Prp is a bacterial cysteine protease involved in ribosomal protein processing, and the binder here is a 119-residue nanobody.

Target sequence: MIRIATNGLTACQITGHAGYAPKGSDIVCAAVTGIWIGLGFSLEAHSDCLIDVKEIDDGYTMTISHPDASSDLLMKAFITSVSVIADSYPKHIKVITS

Starting nanobody: QVQLVESGGGLVQAGGSLRLSCAASGITFSDFTNGWYRQAPGKERELVAGIMLVRGRLYYADSVKGRFTISRDNAKNTVYLQMNSLKPEDTAVYYCAAMDHLRLGKRYWGQGTQVTVSS

The predicted pose of the binder on its target:
């Protein structure tokens, strides 16, 4: 199961594995991975914020310093995108907002 | 096999200048967000200058603005940090890094180069 935790605007964490299909054929893992990658690129492209990514035991954390209106919107878009996938694959993805 | 090798550190008097270099193999710096970090004894590693992958936006920590300049030579696959008007507070081990957005933000590190600024 992939677990996505966020405080809504300035931090997100991704851990675990979808377990939907074998590595290389797991469309659930690929969809979430693509959305995470898109968030990182979009923050650099459309915000003046600074992102800090740290590797943890079973995943990554991304934190945002100097947030602005663009980074807030991009974080909301990220949460919406992963929540839509989690609704379609509830056995494989969980989103936790704190 | 990603390898980042820093060079150009050393001992310098306050007010002096140094130019750090970071040569990469196994990656192309222009495909990554690049950064120079420093770590003083007893402190956490901090980002002092960066080149964002997207649009090439430059970042400088407030403590180094106007004194440090980050640049990249793509033909040499090398990132530089020009450090001018050095202060004793700039004494640290300096690390170059490359952050891979396509690997969820994984960062590759060099081994570091010592910069010591004497008063």
């Amino acid at each position: 199961m992939i677990r996505i935790a966020t405080n809504g605007l300035t931090a997100c964490q991704i851990t675990g594995h979808a377990g939907y299909a074998p590595k290389g054929s797991d469309i659930v893992c690929a969809a979430v991975t693509g959305i995470w990658i898109g968030l990182g690129f979009s923050l650099e492209a459309h915000s003046d914020c600074l992102i800090d990514v740290k590797e943890i035991d079973d995943g990554y954390t991304m934190t945002i310093s100097h947030p602005d209106a663009s980074s807030d919107l991009l974080m909301k878009a990220f949460i919406t995108s992963v929540s839509v996938i989690a609704d379609s694959y509830p056995k494989h993805i969980k989103v936790i907002t704190s | 096999q990603v390898q980042l090798v820093e060079s150009g550190g050393g001992l310098v008097q306050a007010g002096g200048s140094l130019r750090l270099s970071c040569a990469a193999s196994g990656i192309t710096f222009s495909d990554f967000t690049n950064g120079w970090y420093r770590q003083a004894p007893g402190k956490e590693r901090e980002l002092v200058a960066g080149i964002m992958l997207v649009r090439g936006r430059l970042y400088y920590a407030d403590s180094v603005k106007g004194r440090f300049t980050i640049s990249r030579d793509n033909a040499k696959n090398t990132v530089y940090l020009q450090m001018n008007s050095l202060k004793p507070e700039d004494t640290a081990v300096y690390y170059c890094a490359a952050m891979d957005h396509l690997r969820l933000g994984k960062r590759y590190w060099g081994q570091g180069t010592q910069v010591t600024v004497s008063s």

The site spans a helical face of Prp (T33, W36, I37, G40, F41, E44, A45), strand residues L50 to E55 and Y60, and loop residues S47 to C49 and H66. Numbering is sequential along each chain, not an antibody scheme, and every swap is on the binder. All structures and binding effects below are computed, not measured in a lab.

## Step 1: R57->G

In CDR2, R57 rests against target D48 and hydrogen-bonds to the backbone of target C49. R57->G appears to impair predicted binding severely, so the starting design remains the current lead. The variant has no reliable pose to inspect. Glycine removes a positive side chain beside an acidic loop and adds flexibility, and either could be responsible.

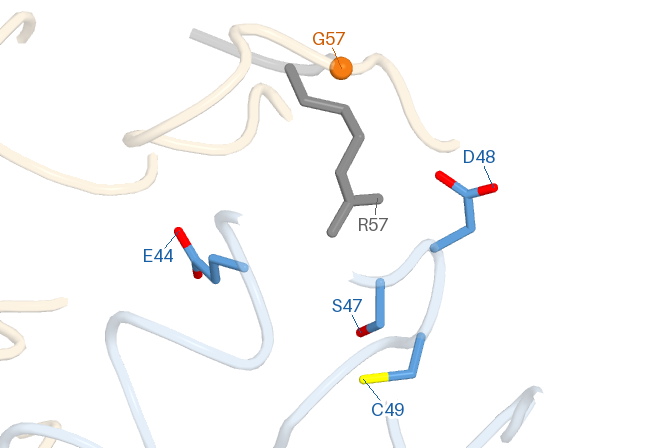
R57->G beside target D48 and C49, with the old side chain gray, the new one orange and target residues blue. In every panel, a dashed line is a polar contact in that particular model; the description keeps to bonds found in a majority of the models.

## Step 2: M52->Q and K106->H

M52 in CDR2 lies against target E44, while K106 in CDR3 only grazes target E55 and Y60. The double substitution enhances predicted affinity and becomes the current lead.

Q52 keeps the contact with target E44. H106 hydrogen-bonds to target E55 and packs against target Y60, although R57 loses its bond to the target's C49 backbone. A compact polar ring may settle here better than lysine, but the credit can't be divided between the swaps.

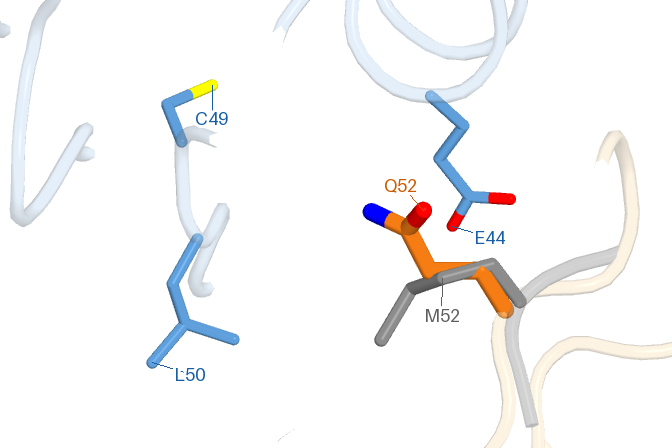
M52->Q near target E44, C49 and L50.

## Step 3: H101->I and H106->N

This step replaces both CDR3 histidines. H101 sits against target G40, F41 and E44, hydrogen-bonding to the last, and H106 engages target E55 and Y60. The binder's predicted grip loosens drastically, and the pair is dropped.

No trustworthy pose emerges. Isoleucine cannot make H101's side-chain hydrogen bond, and asparagine offers less packing surface than a ring, so either swap may be at fault.

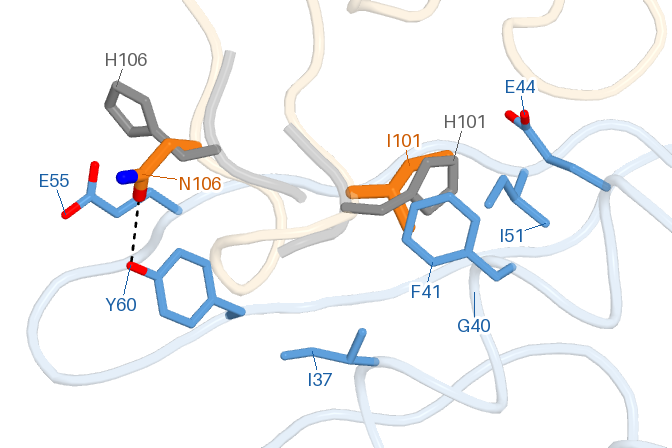
H101->I and H106->N with target G40, F41, E44, E55 and Y60.

## Step 4: Q52->Y

Q52 leans on target E44. With Q52->Y, the binder is predicted to hold the target less firmly, so glutamine stays.

Tyrosine keeps that contact, reaches target I51 and hydrogen-bonds to its backbone. Elsewhere, framework Y37 bonds to target D52, the binder's own E44 pairs with target K54, and R57 bonds to the target's S47 backbone. These gains don't explain the loss, a useful reminder that extra contacts need not mean a better design.

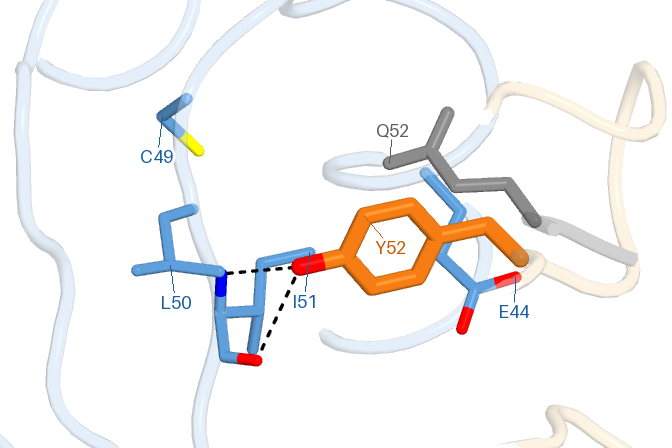
Q52->Y near target E44, L50 and I51.

## Step 5: L104->G and R107->Q

Both positions are in CDR3. L104 nestles against target W36, I37 and Y60, with a backbone hydrogen bond to W36. R107 forms a salt bridge with target D52 and bonds to the backbone of target V53. The computed call is worse, and neither swap is kept.

Both hydrogen bonds survive, but the leucine packing and the salt bridge disappear. This step alone can't tell us which loss matters.

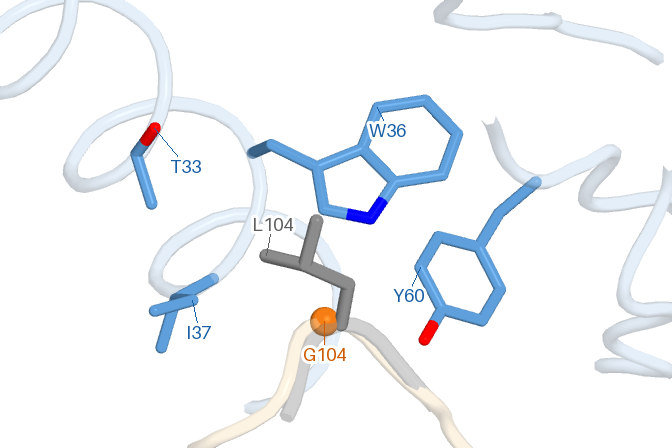
L104->G beside target W36, I37 and Y60.

## Step 6: R55->N and R57->T

In CDR2, R55 hydrogen-bonds to the target backbone at E44, A45 and S47 and packs against A45. Both it and R57 form salt bridges with target D48. The predicted outcome is a large loss of affinity, leaving the current lead unchanged.

The binder's placement becomes uncertain. Short, neutral side chains probably cannot replace arginine's reach and charge at this acidic helix end.

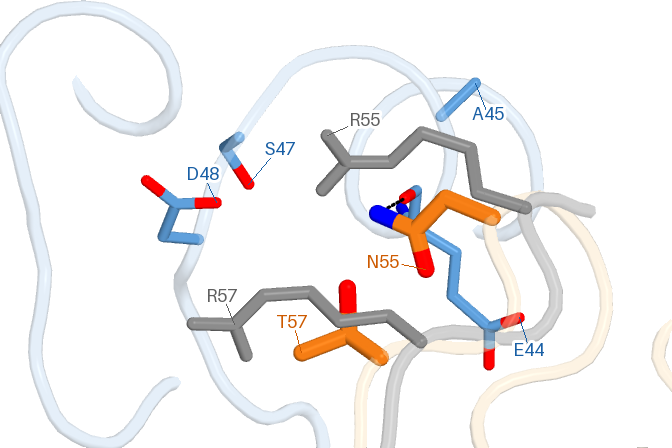
R55->N and R57->T near target E44, A45, S47 and D48.

## Step 7: L104->R and G105->N

L104 occupies the patch formed by target W36, I37 and Y60, and its CDR3 neighbor G105 just brushes target V53. Together these swaps appear to impair modelled binding badly, and they are discarded.

There is no dependable structure. Arginine may suit the hydrophobic patch poorly, or the loop may need glycine's small size and flexibility.

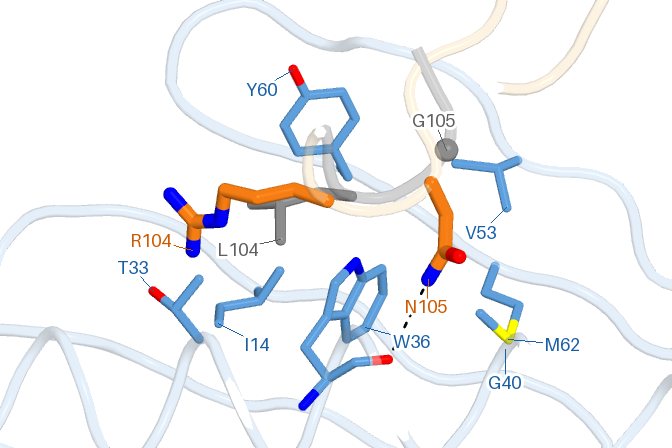
L104->R and G105->N near target W36, V53 and Y60.

## Step 8: R107->W

R107 engages target D52 and the backbone of target V53. The R107->W substitution sharply reduces predicted affinity and is not carried forward.

Tryptophan makes only glancing contact with target V53, and L104 loses its backbone bond to target W36. That second change suggests the bulky ring disturbs how CDR3 sits.

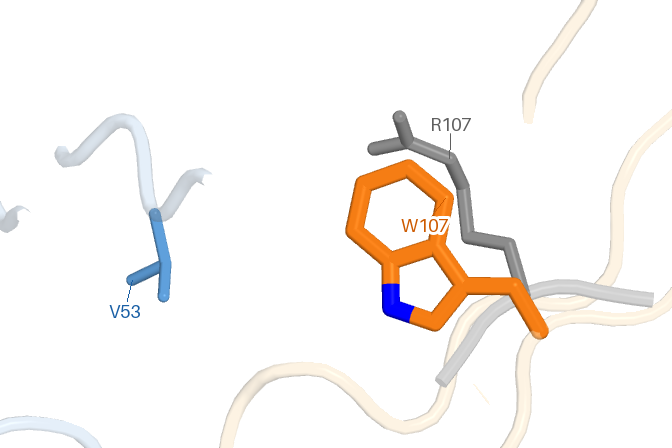
R107->W near target V53, with the old binder laid onto the new pose.

## Step 9: R55->L

This time R55 changes alone, at its perch between target D48 and the backbone of target E44, A45 and S47. The modelled grip is greatly loosened, so arginine stays.

No convincing pose is found. Leucine has neither charge nor side-chain hydrogen-bond donors, so the result suggests that this spot needs polar interactions, consistent with step 6.

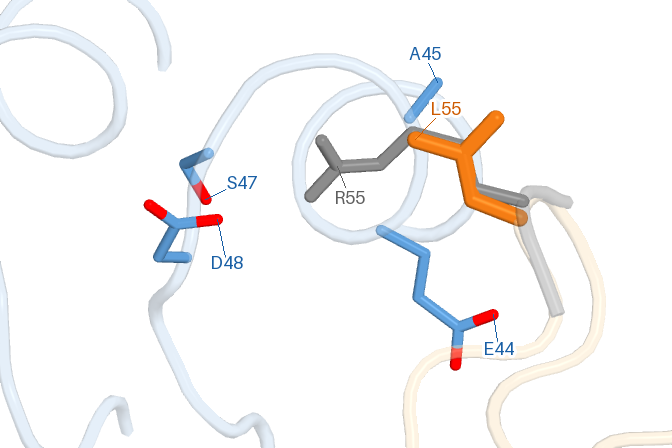
R55->L near target E44, A45, S47 and D48.

## Step 10: Q52->H and R57->K

Q52 contacts target E44, and R57 packs and pairs with target D48. With these swaps, the binder is expected to hold the target far less firmly, and the current lead stands.

Both new residues keep those contacts, salt bridge included, but binder V54 loses its backbone hydrogen bond to target E44. CDR2 may shift subtly, though the contacts don't account for so large a drop or single out either swap.

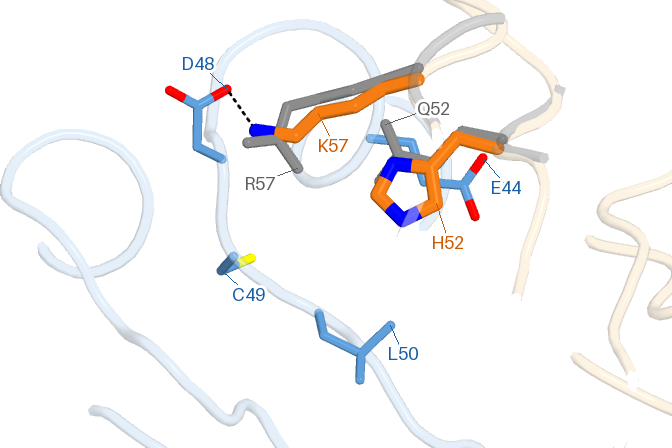
Q52->H and R57->K near target E44, D48, C49 and L50.

## Step 11: R107->Q

Now R107->Q comes by itself, replacing the arginine that binds target D52 and the V53 backbone. The computed call is better, making this the current lead.

Q107 only skims those two residues, while H106 gains a hydrogen bond to target Y60. Perhaps the smaller side chain lets the loop settle. The salt bridge is evidently dispensable, which points to L104->G as the harmful swap in step 5.

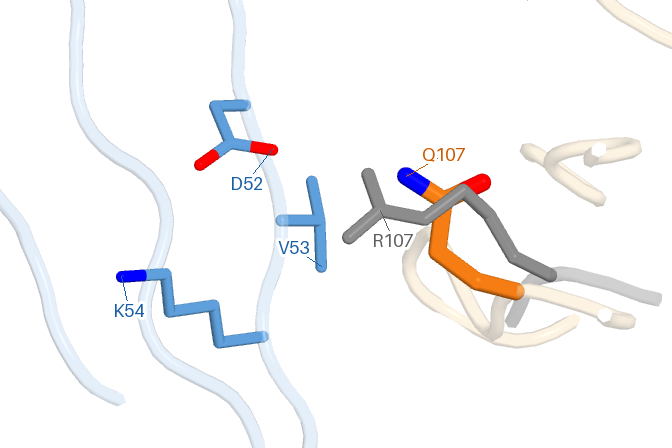
R107->Q near target D52, V53 and K54.

## Step 12: V54->Y

V54 in CDR2 fits against target F41, E44 and A45, and makes a backbone hydrogen bond with E44. The predicted outcome is a loss of affinity, so valine is retained.

Tyrosine touches the same residues but loses the hydrogen bond, and binder T33 picks up packing against target E44. The larger ring probably nudges the backbone out of position.

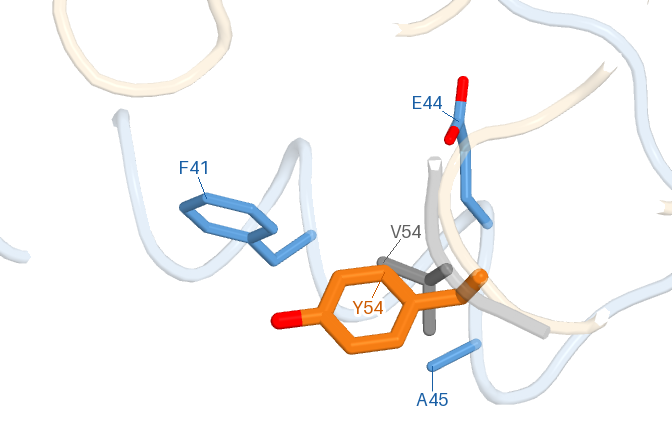
V54->Y beside target F41, E44 and A45.

## Step 13: R103->T

R103 in CDR3 has only slight contact with target Y60. R103->T appears to impair predicted binding heavily and is dropped.

T103 makes a backbone hydrogen bond with target Y60 and Q107 bonds to the target's V53 backbone, while H106 loses its bond to Y60. That exchange hardly explains the damage. Arginine may support the loop's shape or complement the site's negative charge.

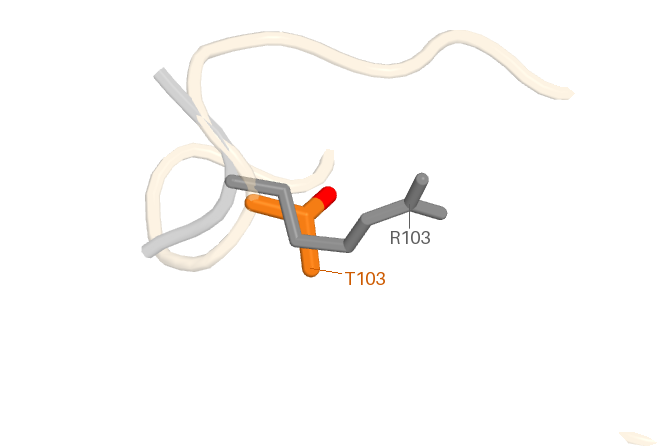
R103->T, with no target residue close enough to be drawn.

## Step 14: T33->V and R57->P

Binder T33 in CDR1 hydrogen-bonds to target E44. R57 holds target D48 through packing, a salt bridge and a bond to its backbone. The double substitution greatly reduces predicted affinity and is not kept.

The pose is too uncertain to read. Valine lacks threonine's hydroxyl, and proline removes a charge while constraining the backbone, so both are plausible causes.

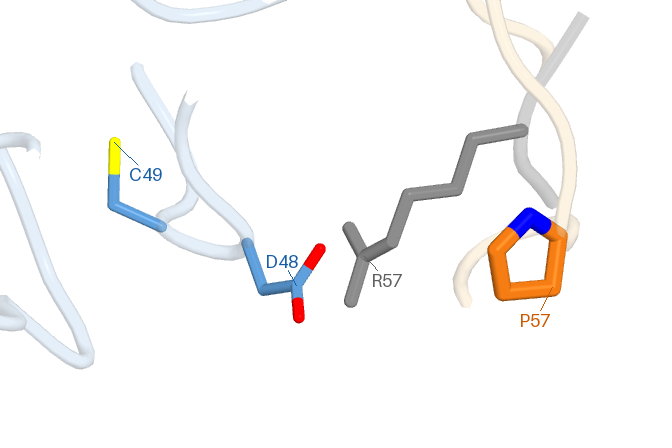
R57->P near target D48 and C49, with the variant laid onto the earlier design's pose.

## Step 15: L102->Y and Q107->K

In CDR3, L102 rests on target F41, and Q107 lightly touches target D52 and V53. With both altered, the predicted grip tightens, and this becomes the current lead.

Y102 stays on target F41, while K107 restores the D52 salt bridge and the bond to the V53 backbone. Framework Y37 now packs against target D52, though H106 loses its bond to target Y60. Aromatic packing and a slimmer cation than arginine could each help, but neither swap is tested alone.

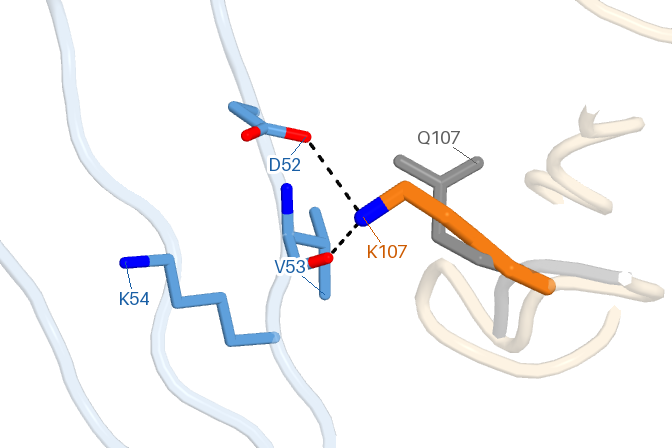
Q107->K near target D52, V53 and K54.

## Step 16: F29->L and Q52->M

F29 in CDR1 has no consistent target contact, and Q52 lies against target E44. With this pair, the binder is predicted to hold the target less firmly, so neither is adopted.

L29 also lacks steady contact and M52 still touches target E44, but Y37's packing on target D52 and R57's salt bridge with target D48 are lost. Either swap could be shifting the loops indirectly.

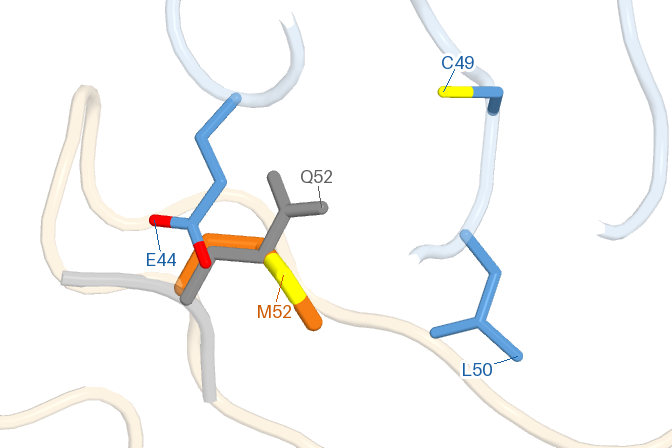
Q52->M near target E44, C49 and L50.

## What this target wants

The best design comes from step 15 and carries M52->Q, L102->Y, K106->H and R107->K. Its predicted binding is far better than the starting nanobody's, and its modelled interface is a confident one.

Final sequence: QVQLVESGGGLVQAGGSLRLSCAASGITFSDFTNGWYRQAPGKERELVAGIQLVRGRLYYADSVKGRFTISRDNAKNTVYLQMNSLKPEDTAVYYCAAMDHYRLGHKYWGQGTQVTVSS

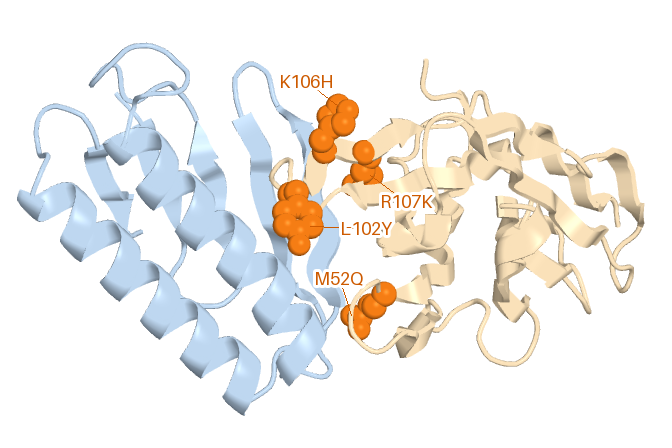
The final complex, with the target pale blue, the binder pale orange and side chains that differ from the start shown as orange spheres.

The predictions favor arginines at binder positions 55 and 57, facing target D48 and the nearby backbone. Around target E44, they favor keeping the hydrogen bonds from binder T33, H101 and the L53 and V54 backbone, with a small side chain at 54 and glutamine at 52. The evidence for T33 and H101 comes only from paired swaps.

In CDR3, they favor leucine at 104 against target W36, I37 and Y60, and arginine at 103 despite its scant contact. The best combination also puts tyrosine at 102 on target F41, histidine at 106 by target E55 and Y60, and lysine at 107 by target D52, where glutamine works too.

They argue against large rings at binder positions 52, 54 and 107, against removing the CDR2 arginines or the L104 side chain, and against judging a swap only by the contacts it adds.